# A nanobody against a Ner winged helix-turn-helix protein

The starting design was a nanobody (VHH) that sat with CDR2 against a helical face of its target and CDR3 along an adjoining loop. The target was a Ner winged helix-turn-helix DNA-binding domain-containing protein from Alphaproteobacteria. All structures and binding effects described here were computed, not measured in a laboratory.

Target sequence: MGKPKTVLDWQAIKAEVHRRGMTLTALAVRSGFHQSLLRKLNTTTHYEGQAALAAFIDQRPEDLWPTRYPKKTSGILDTAKWPPLESQKSNDHVDIRAAA

Starting nanobody: QVQLQESGGGLVMTGGSLRLSCAVSGRAVSTLTMAWFRQAPGKEREFVSGMLPVIGMTFSADSVKDRFTISRDKTKNTVYLQMNSLKPEDTAVYYCAAKEMGSGRRHFAEENMAYWGQGTQVTVSS

Predicted complex (target, then binder):
Amino acid sequence: MGKPKTVLDWQAIKAEVHRRGMTLTALAVRSGFHQSLLRKLNTTTHYEGQAALAAFIDQRPEDLWPTRYPKKTSGILDTAKWPPLESQKSNDHVDIRAAA
Amino acid sequence: QVQLQESGGGLVMTGGSLRLSCAVSGRAVSTLTMAWFRQAPGKEREFVSGMLPVIGMTFSADSVKDRFTISRDKTKNTVYLQMNSLKPEDTAVYYCAAKEMGSGRRHFAEENMAYWGQGTQVTVSS
Repeated sequence: MGKPKTVLDWQAIKAEVHRRGMTLTALAVRSGFHQSLLRKLNTTTHYEGQAALAAFIDQRPEDLWPTRYPKKTSGILDTAKWPPLESQKSNDHVDIRAAA
Repeated sequence: QVQLQESGGGLVMTGGSLRLSCAVSGRAVSTLTMAWFRQAPGKEREFVSGMLPVIGMTFSADSVKDRFTISRDKTKNTVYLQMNSLKPEDTAVYYCAAKEMGSGRRHFAEENMAYWGQGTQVTVSS
């Protein structure tokens, strides 16, 4: 928050993918996702899909979806009192110290 | 600071194979656009093959796409160029190059590359 507003809005993101000769459907499949995943990104947070789309158009995903970052841990109880459910298939495997 | 160091060049006969390596330090290789360029004597440097950050999608120049394969090993932080069915026309200095993500630029344009290796000579003889 407090950063410059998003570099591209959703329509501009789609236009940039198209300008580079790709469709959201094809990019999703070539990135290993279900064919509909990337077009849902306008309304649905999916960090891996966001990273793939951003990389293709040479943008950082944090710049395209600033309100979705830092990555959020959802559905997880307080880890100091209740250790995370690391086996769940959610965002709850926490690389809290994004070591990058 | 990102640094790139090529190795694996040499002399090879027509029809032979070589694998070039580009060791990357200072940044995880998966966060960079990685590309190989080459420059033959008397010619401009040209794109050979490249790999996108994150997803690892690859692209190659038409002249090499059936013979050269780019890959990366995240554990060794290294990018490779496997060159098969080599021809004398492939004789060149091969450069590893890299660009950071985030500027909205074309991935594999020479002028957009921020980091370059010193190059490794590949000579393909008859």

Numbering runs sequentially along each chain, without an antibody scheme. In CDR2, L52, V54, I55 and M57 lay against the target's F56, A51, A52, A55 and R30. In CDR3, K99 formed a salt bridge with target D58, and the backbone from G102 to R105 hydrogen-bonded to that same residue, with G104 and R105 also reaching target R20. The binder's M101 and H107 met the helix end at target A55 and F56.

Each candidate was made from, and compared with, the best design so far, called the template.

## The CDR2 flank and the CDR3 turn

The first candidate carried M57I/R105D. M57 had rested against target R30, and the R105 backbone had bonded to target R20 and D58. It was a far poorer predicted binder. The nanobody moved, I57 only grazed target L27, and D105 kept just the D58 bond. Shorter reach at 57 or a negative charge near target D58 could each have been responsible.

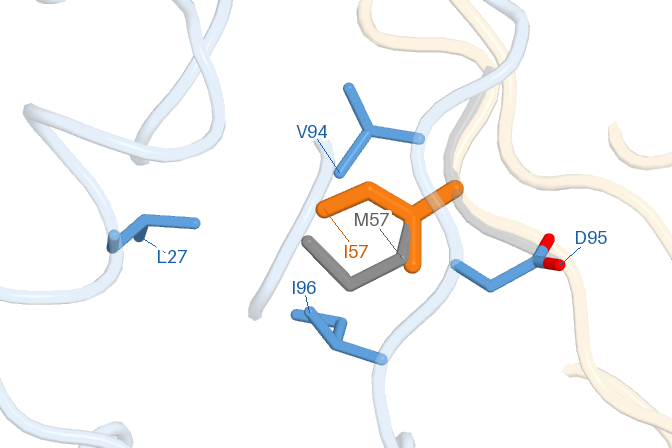
M57I near target L27, V94, D95 and I96, with the old binder laid onto the new pose (old side chain gray, new orange, target residues blue). In every panel, a dashed line is a polar contact in that particular model; the text counts only contacts that most of the models share.

In F59Y/G104A, the binder's F59 had only brushed target F56, while the G104 backbone had bonded to target R20 and D58. The pair made a poorer predicted binder. In an altered pose, Y59 found no lasting contact, and A104 kept D58 and touched target Q59 but lost R20. That lost bond may have mattered, though neither replacement was tested alone.

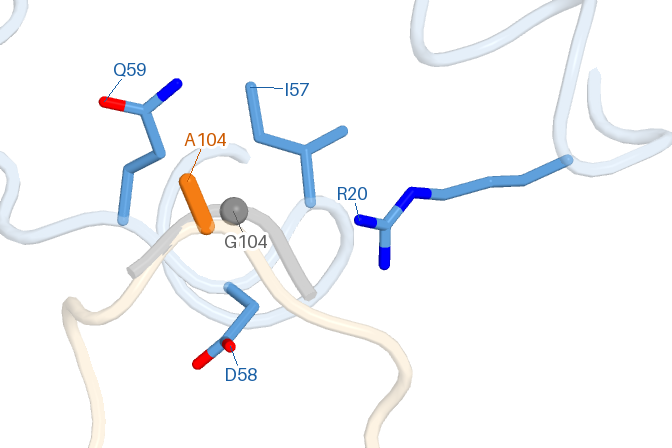
G104A beside target R20, D58 and Q59.

F59M/S103G changed the same phenylalanine along with S103, which had bonded to target D58 through both backbone and hydroxyl. This was a better predicted binder and became the template. M59 made no persistent contact, and G103 kept only a bond between backbones, but the nanobody resettled so that I55 and M57 both reached target F56. A more flexible turn may have allowed this, although the credit belongs to the pair.

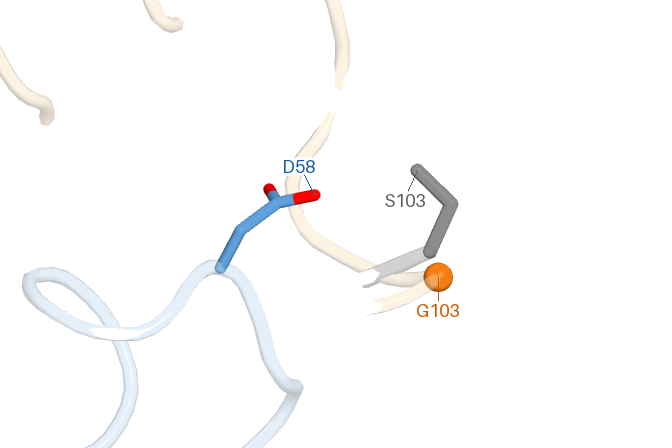
S103G next to target D58.

K99H/G102K replaced the lysine salt-bridged to target D58 and a glycine whose backbone bonded to it. The result was a much poorer predicted binder, with no reliable placement on the target. Histidine is shorter than lysine and mostly neutral, so it probably could not sustain the bridge, and the new lysine may have crowded the turn.

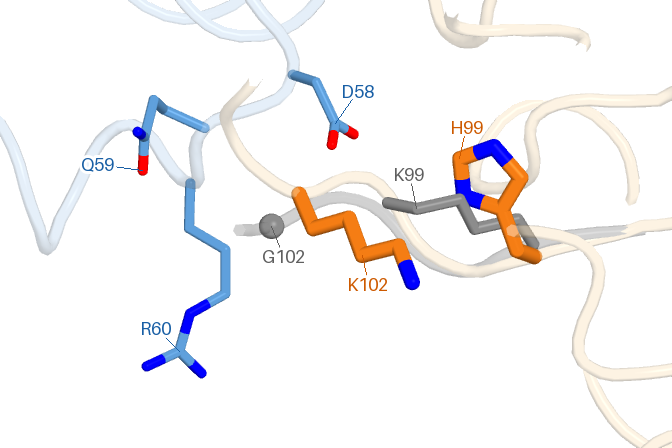
G102K and K99H laid onto the earlier pose, near target D58, Q59 and R60.

## The helical face and the D58 site

I55V trimmed one carbon from a CDR2 side chain that had touched target A52 and F56. The candidate was a better predicted binder and took over as the template, carrying F59M/S103G with it. V55 now lay against target S31 and A52, while P53 gained target A55 and M57 gained target L27. H107 gave up its contacts with target A55 and D58. The smaller side chain seemingly let CDR2 nestle closer to the helices.

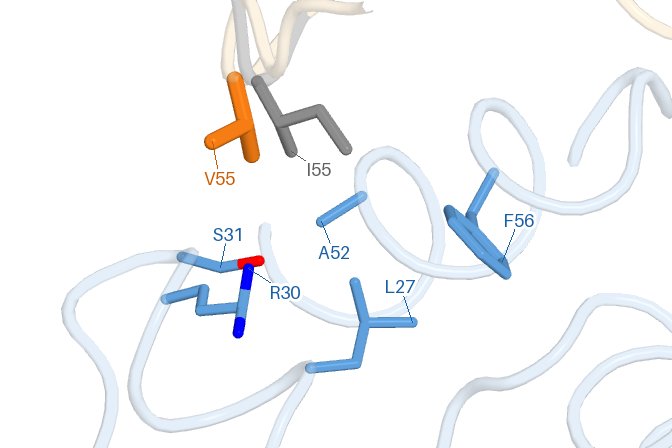
I55V among target L27, R30, S31, A52 and F56.

G102S put a side chain on a glycine that bonded to both the backbone and the side chain of target D58. It gave a far poorer predicted binder. Serine kept those bonds and added its own, and M101 and G103 gained contacts too. However, the nanobody shifted, G104 lost its bond to the D58 backbone, and R105 let go of target R20 and D58. The local gain apparently came at the expense of the rest of the turn.

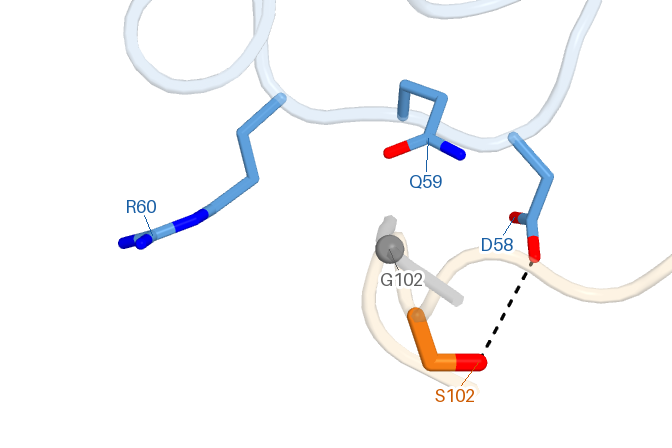
G102S beside target D58, Q59 and R60.

L52M/G102A paired a replacement at that D58-bound glycine with one at the leucine resting on target F56. This, too, was a far poorer predicted binder. M52 still touched F56 and H107 regained its earlier contacts, but A102 lost the bond to the D58 backbone and P53 left target A55. Even a methyl at 102 may have been too much, though the methionine could have contributed.

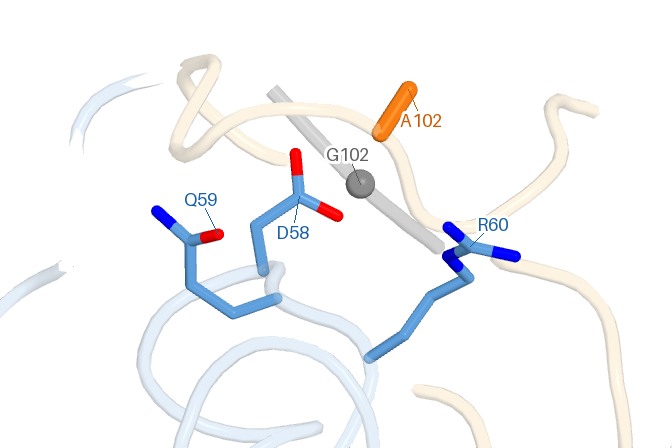
G102A near target D58, Q59 and R60.

With G104R, arginine took the place of the glycine bonded to target R20 and D58. The template remained ahead, as this was a poorer predicted binder. R104 preserved the backbone bonds, touched target L8 and formed a salt bridge with target E16, and H107 recovered contacts. G103, however, lost its bond to D58. An exposed salt bridge often contributes little, and this one perhaps did not repay a disturbed turn.

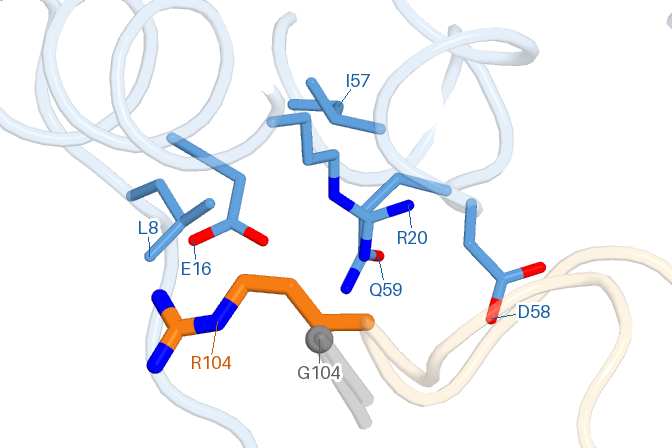
G104R with target L8, E16, R20 and D58.

R105W changed a residue that had engaged target R20 and D58 through its backbone. Tryptophan made for a poorer predicted binder. Both bonds survived and H107 gained contact with target F56, so the contacts did not explain the decline. Losing a positive charge near D58 was one possible cause.

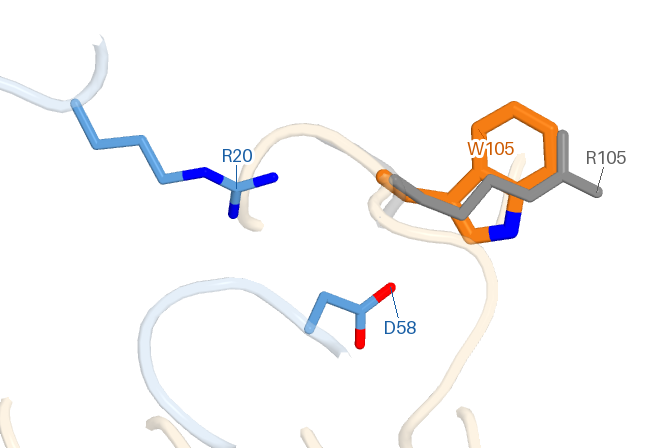
R105W beside target R20 and D58.

## The alanine patch and the CDR3 backbone

P53V replaced the CDR2 proline that sat against target A55. A far poorer predicted binder resulted. The nanobody changed position, V53 held no consistent contact, and neighbouring V54 came away from target A51 and A55, although H107 regained contacts. Proline restricts the backbone, and it probably held V54 in place over these alanines.

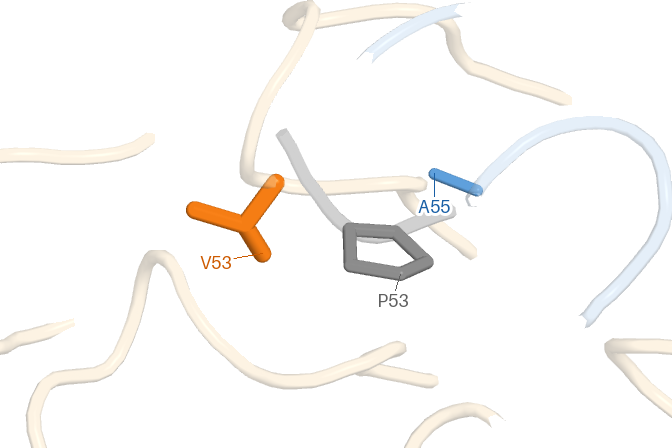
P53V near target A55.

G102S/R105K altered two residues whose backbones had bonded to target D58, with R105 also bonding to target R20. The candidate was a much poorer predicted binder. S102 kept one bond, K105 merely skimmed R20, and M101 picked up target Q59. Since G102S alone had already been costly, this said little about lysine at 105.

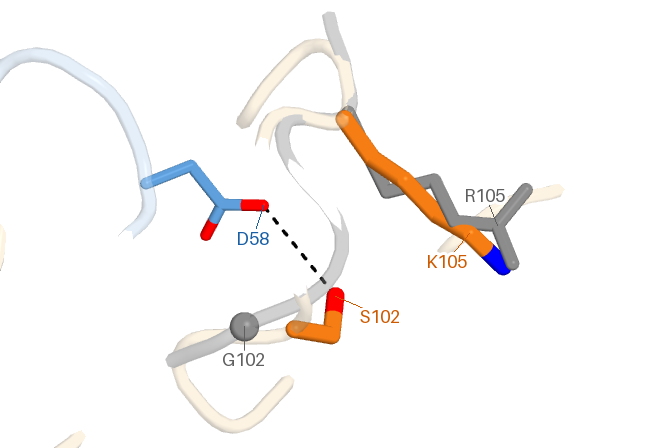
R105K and G102S near target D58, with the old binder laid onto the new pose.

G102L/G104S replaced the glycines on either side of G103, both bonded to target D58 and the second also to target R20. This was a far poorer predicted binder, and its position on the target was uncertain. Glycine allows backbone angles that other residues disfavor, and the turn may have depended on them.

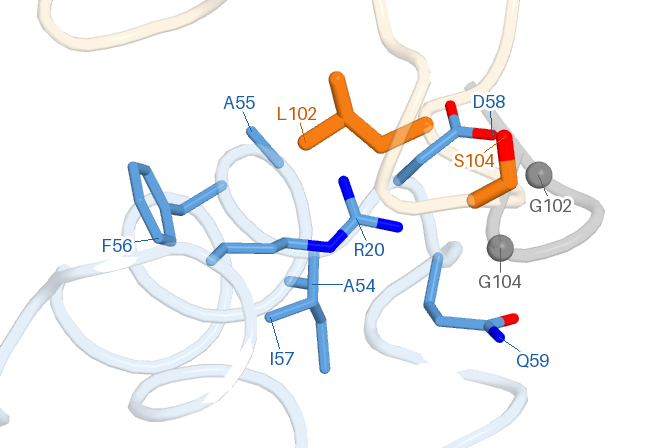
G104S and G102L laid onto the earlier pose, near target R20, D58 and Q59.

In V54L/G104I, the valine had covered target A51, A52 and A55, and the glycine had bonded to target R20 and D58. Together the replacements produced a much poorer predicted binder that could not be placed with confidence. Leucine may have overfilled the shallow alanine patch, or branched isoleucine may have strained the turn.

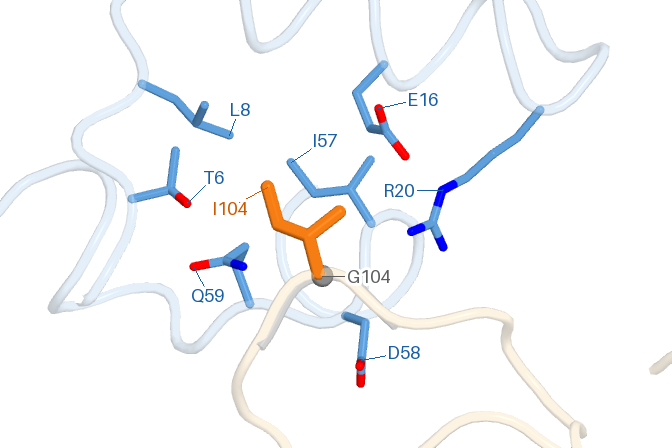
G104I among target L8, E16, R20 and D58.

G102P/G103H replaced two consecutive glycines, each bonded to the backbone of target D58. It was a far poorer predicted binder, lacking any dependable binding geometry. Proline has no amide hydrogen to donate and limits backbone rotation, both plausible liabilities here, while histidine added bulk next door.

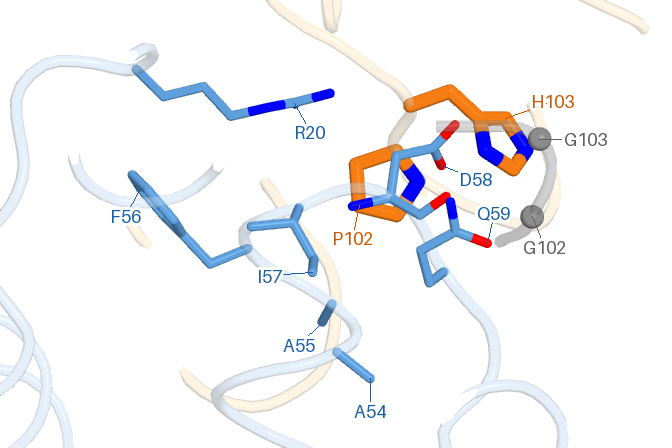
G102P and G103H laid onto the earlier pose, near target R20, F56 and D58.

G104R/R105Y changed both residues whose backbones spanned target R20 and D58. The combination was a far poorer predicted binder, and no trustworthy complex emerged. G104R alone had cost less, suggesting that tyrosine added to the damage, perhaps through bulk or the loss of charge at 105.

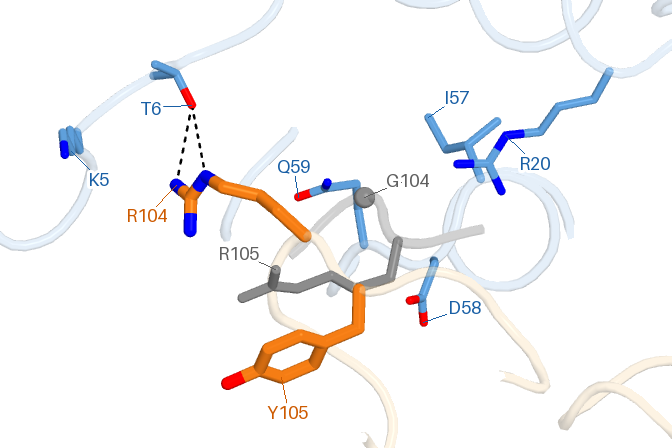
G104R and R105Y near target K5, T6, R20 and D58.

G102Q placed a long polar side chain where glycine had bonded to both parts of target D58. Again the candidate was a much poorer predicted binder. Q102 kept the bond to the D58 backbone but lost the one to its carboxylate. As with serine, the position seemed to need glycine's size or flexibility more than another polar group.

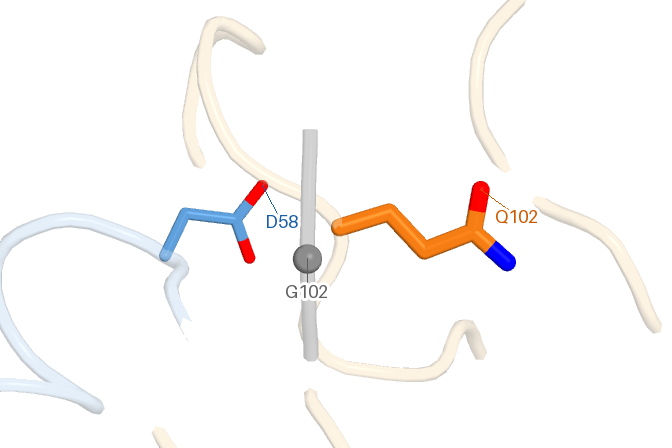
G102Q beside target D58, with the old binder laid onto the new pose.

## CDR2 at S31, A52 and F56

V55Y introduced an aromatic ring where valine had fitted against target S31 and A52. It yielded a far poorer predicted binder with no well-defined position. Given that valine had outdone isoleucine here, tyrosine was probably too large for the space between the helices.

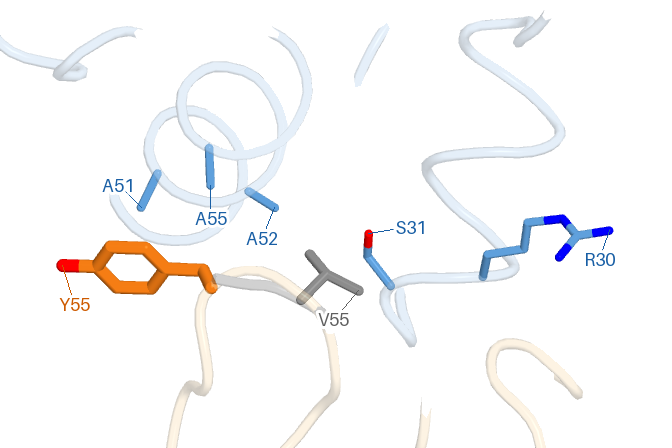
V55Y among target R30, S31, A52 and A55.

L52R exchanged the leucine touching target F56 for arginine. This was a much poorer predicted binder, for which no convincing arrangement was found. The replacement likely pushed a charged group into a hydrophobic contact, where shedding water would be costly.

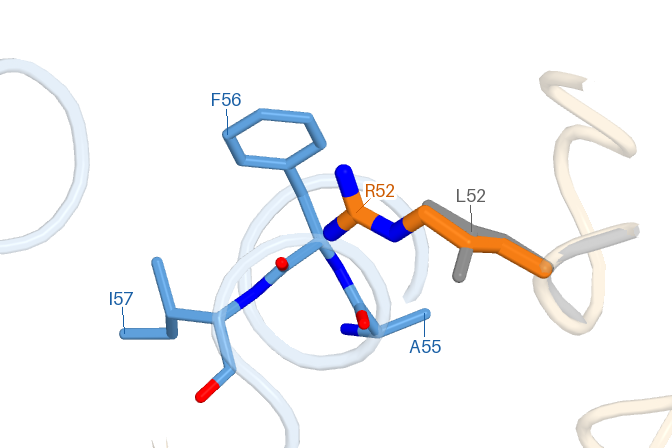
L52R laid onto the earlier pose, near target A55, F56 and I57.

V55P/G102S replaced the valine against target S31 and A52 and the glycine bonded to target D58. The pair gave a far poorer predicted binder that could not be reliably positioned. Proline may have distorted CDR2, but G102S was damaging enough alone that proline's share remained unknown.

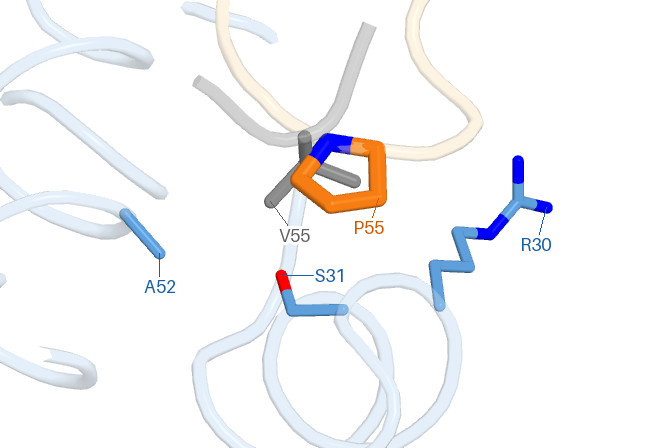
V55P laid onto the earlier pose, near target R30, S31 and A52.

## What the target wants

The best design carried I55V/F59M/S103G. It was a better predicted binder than the start, with a confidently modelled interface.

Final nanobody: QVQLQESGGGLVMTGGSLRLSCAVSGRAVSTLTMAWFRQAPGKEREFVSGMLPVVGMTMSADSVKDRFTISRDKTKNTVYLQMNSLKPEDTAVYYCAAKEMGGGRRHFAEENMAYWGQGTQVTVSS

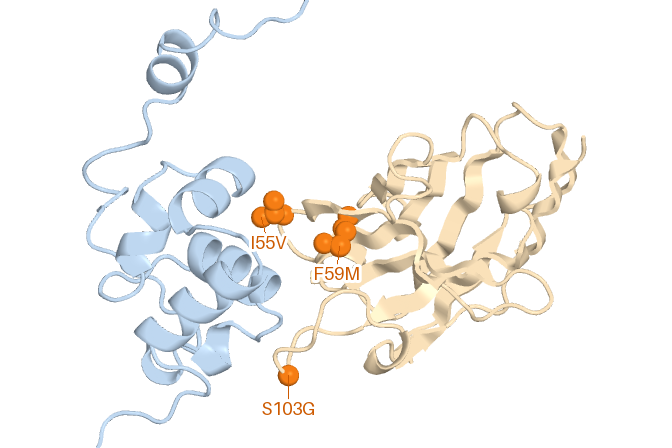
The whole final complex, with the target pale blue, the binder pale orange and the side chains that differ from the start as orange spheres.

On the helical face, the predictions favored a close, hydrophobic CDR2: L52 against target F56, P53 and V54 over the alanines, a small V55 at target S31 and A52, and a long, flexible M57 reaching target L27, R30 and F56. The binder's position 59 made no lasting contact.

At target D58 and R20, they favored backbone hydrogen bonds from three consecutive glycines, G102 to G104, followed by R105, with positively charged K99 pairing with D58. M101 and H107 completed the contact at the helix end.

The things to avoid were any side chain at binder position 102 or 104, aromatic residues at 105, bulk at 55, charge at 52 and loss of the proline at 53. Extra side-chain bonds did not improve predicted binding when they came at the cost of the CDR3 backbone's hold on target D58.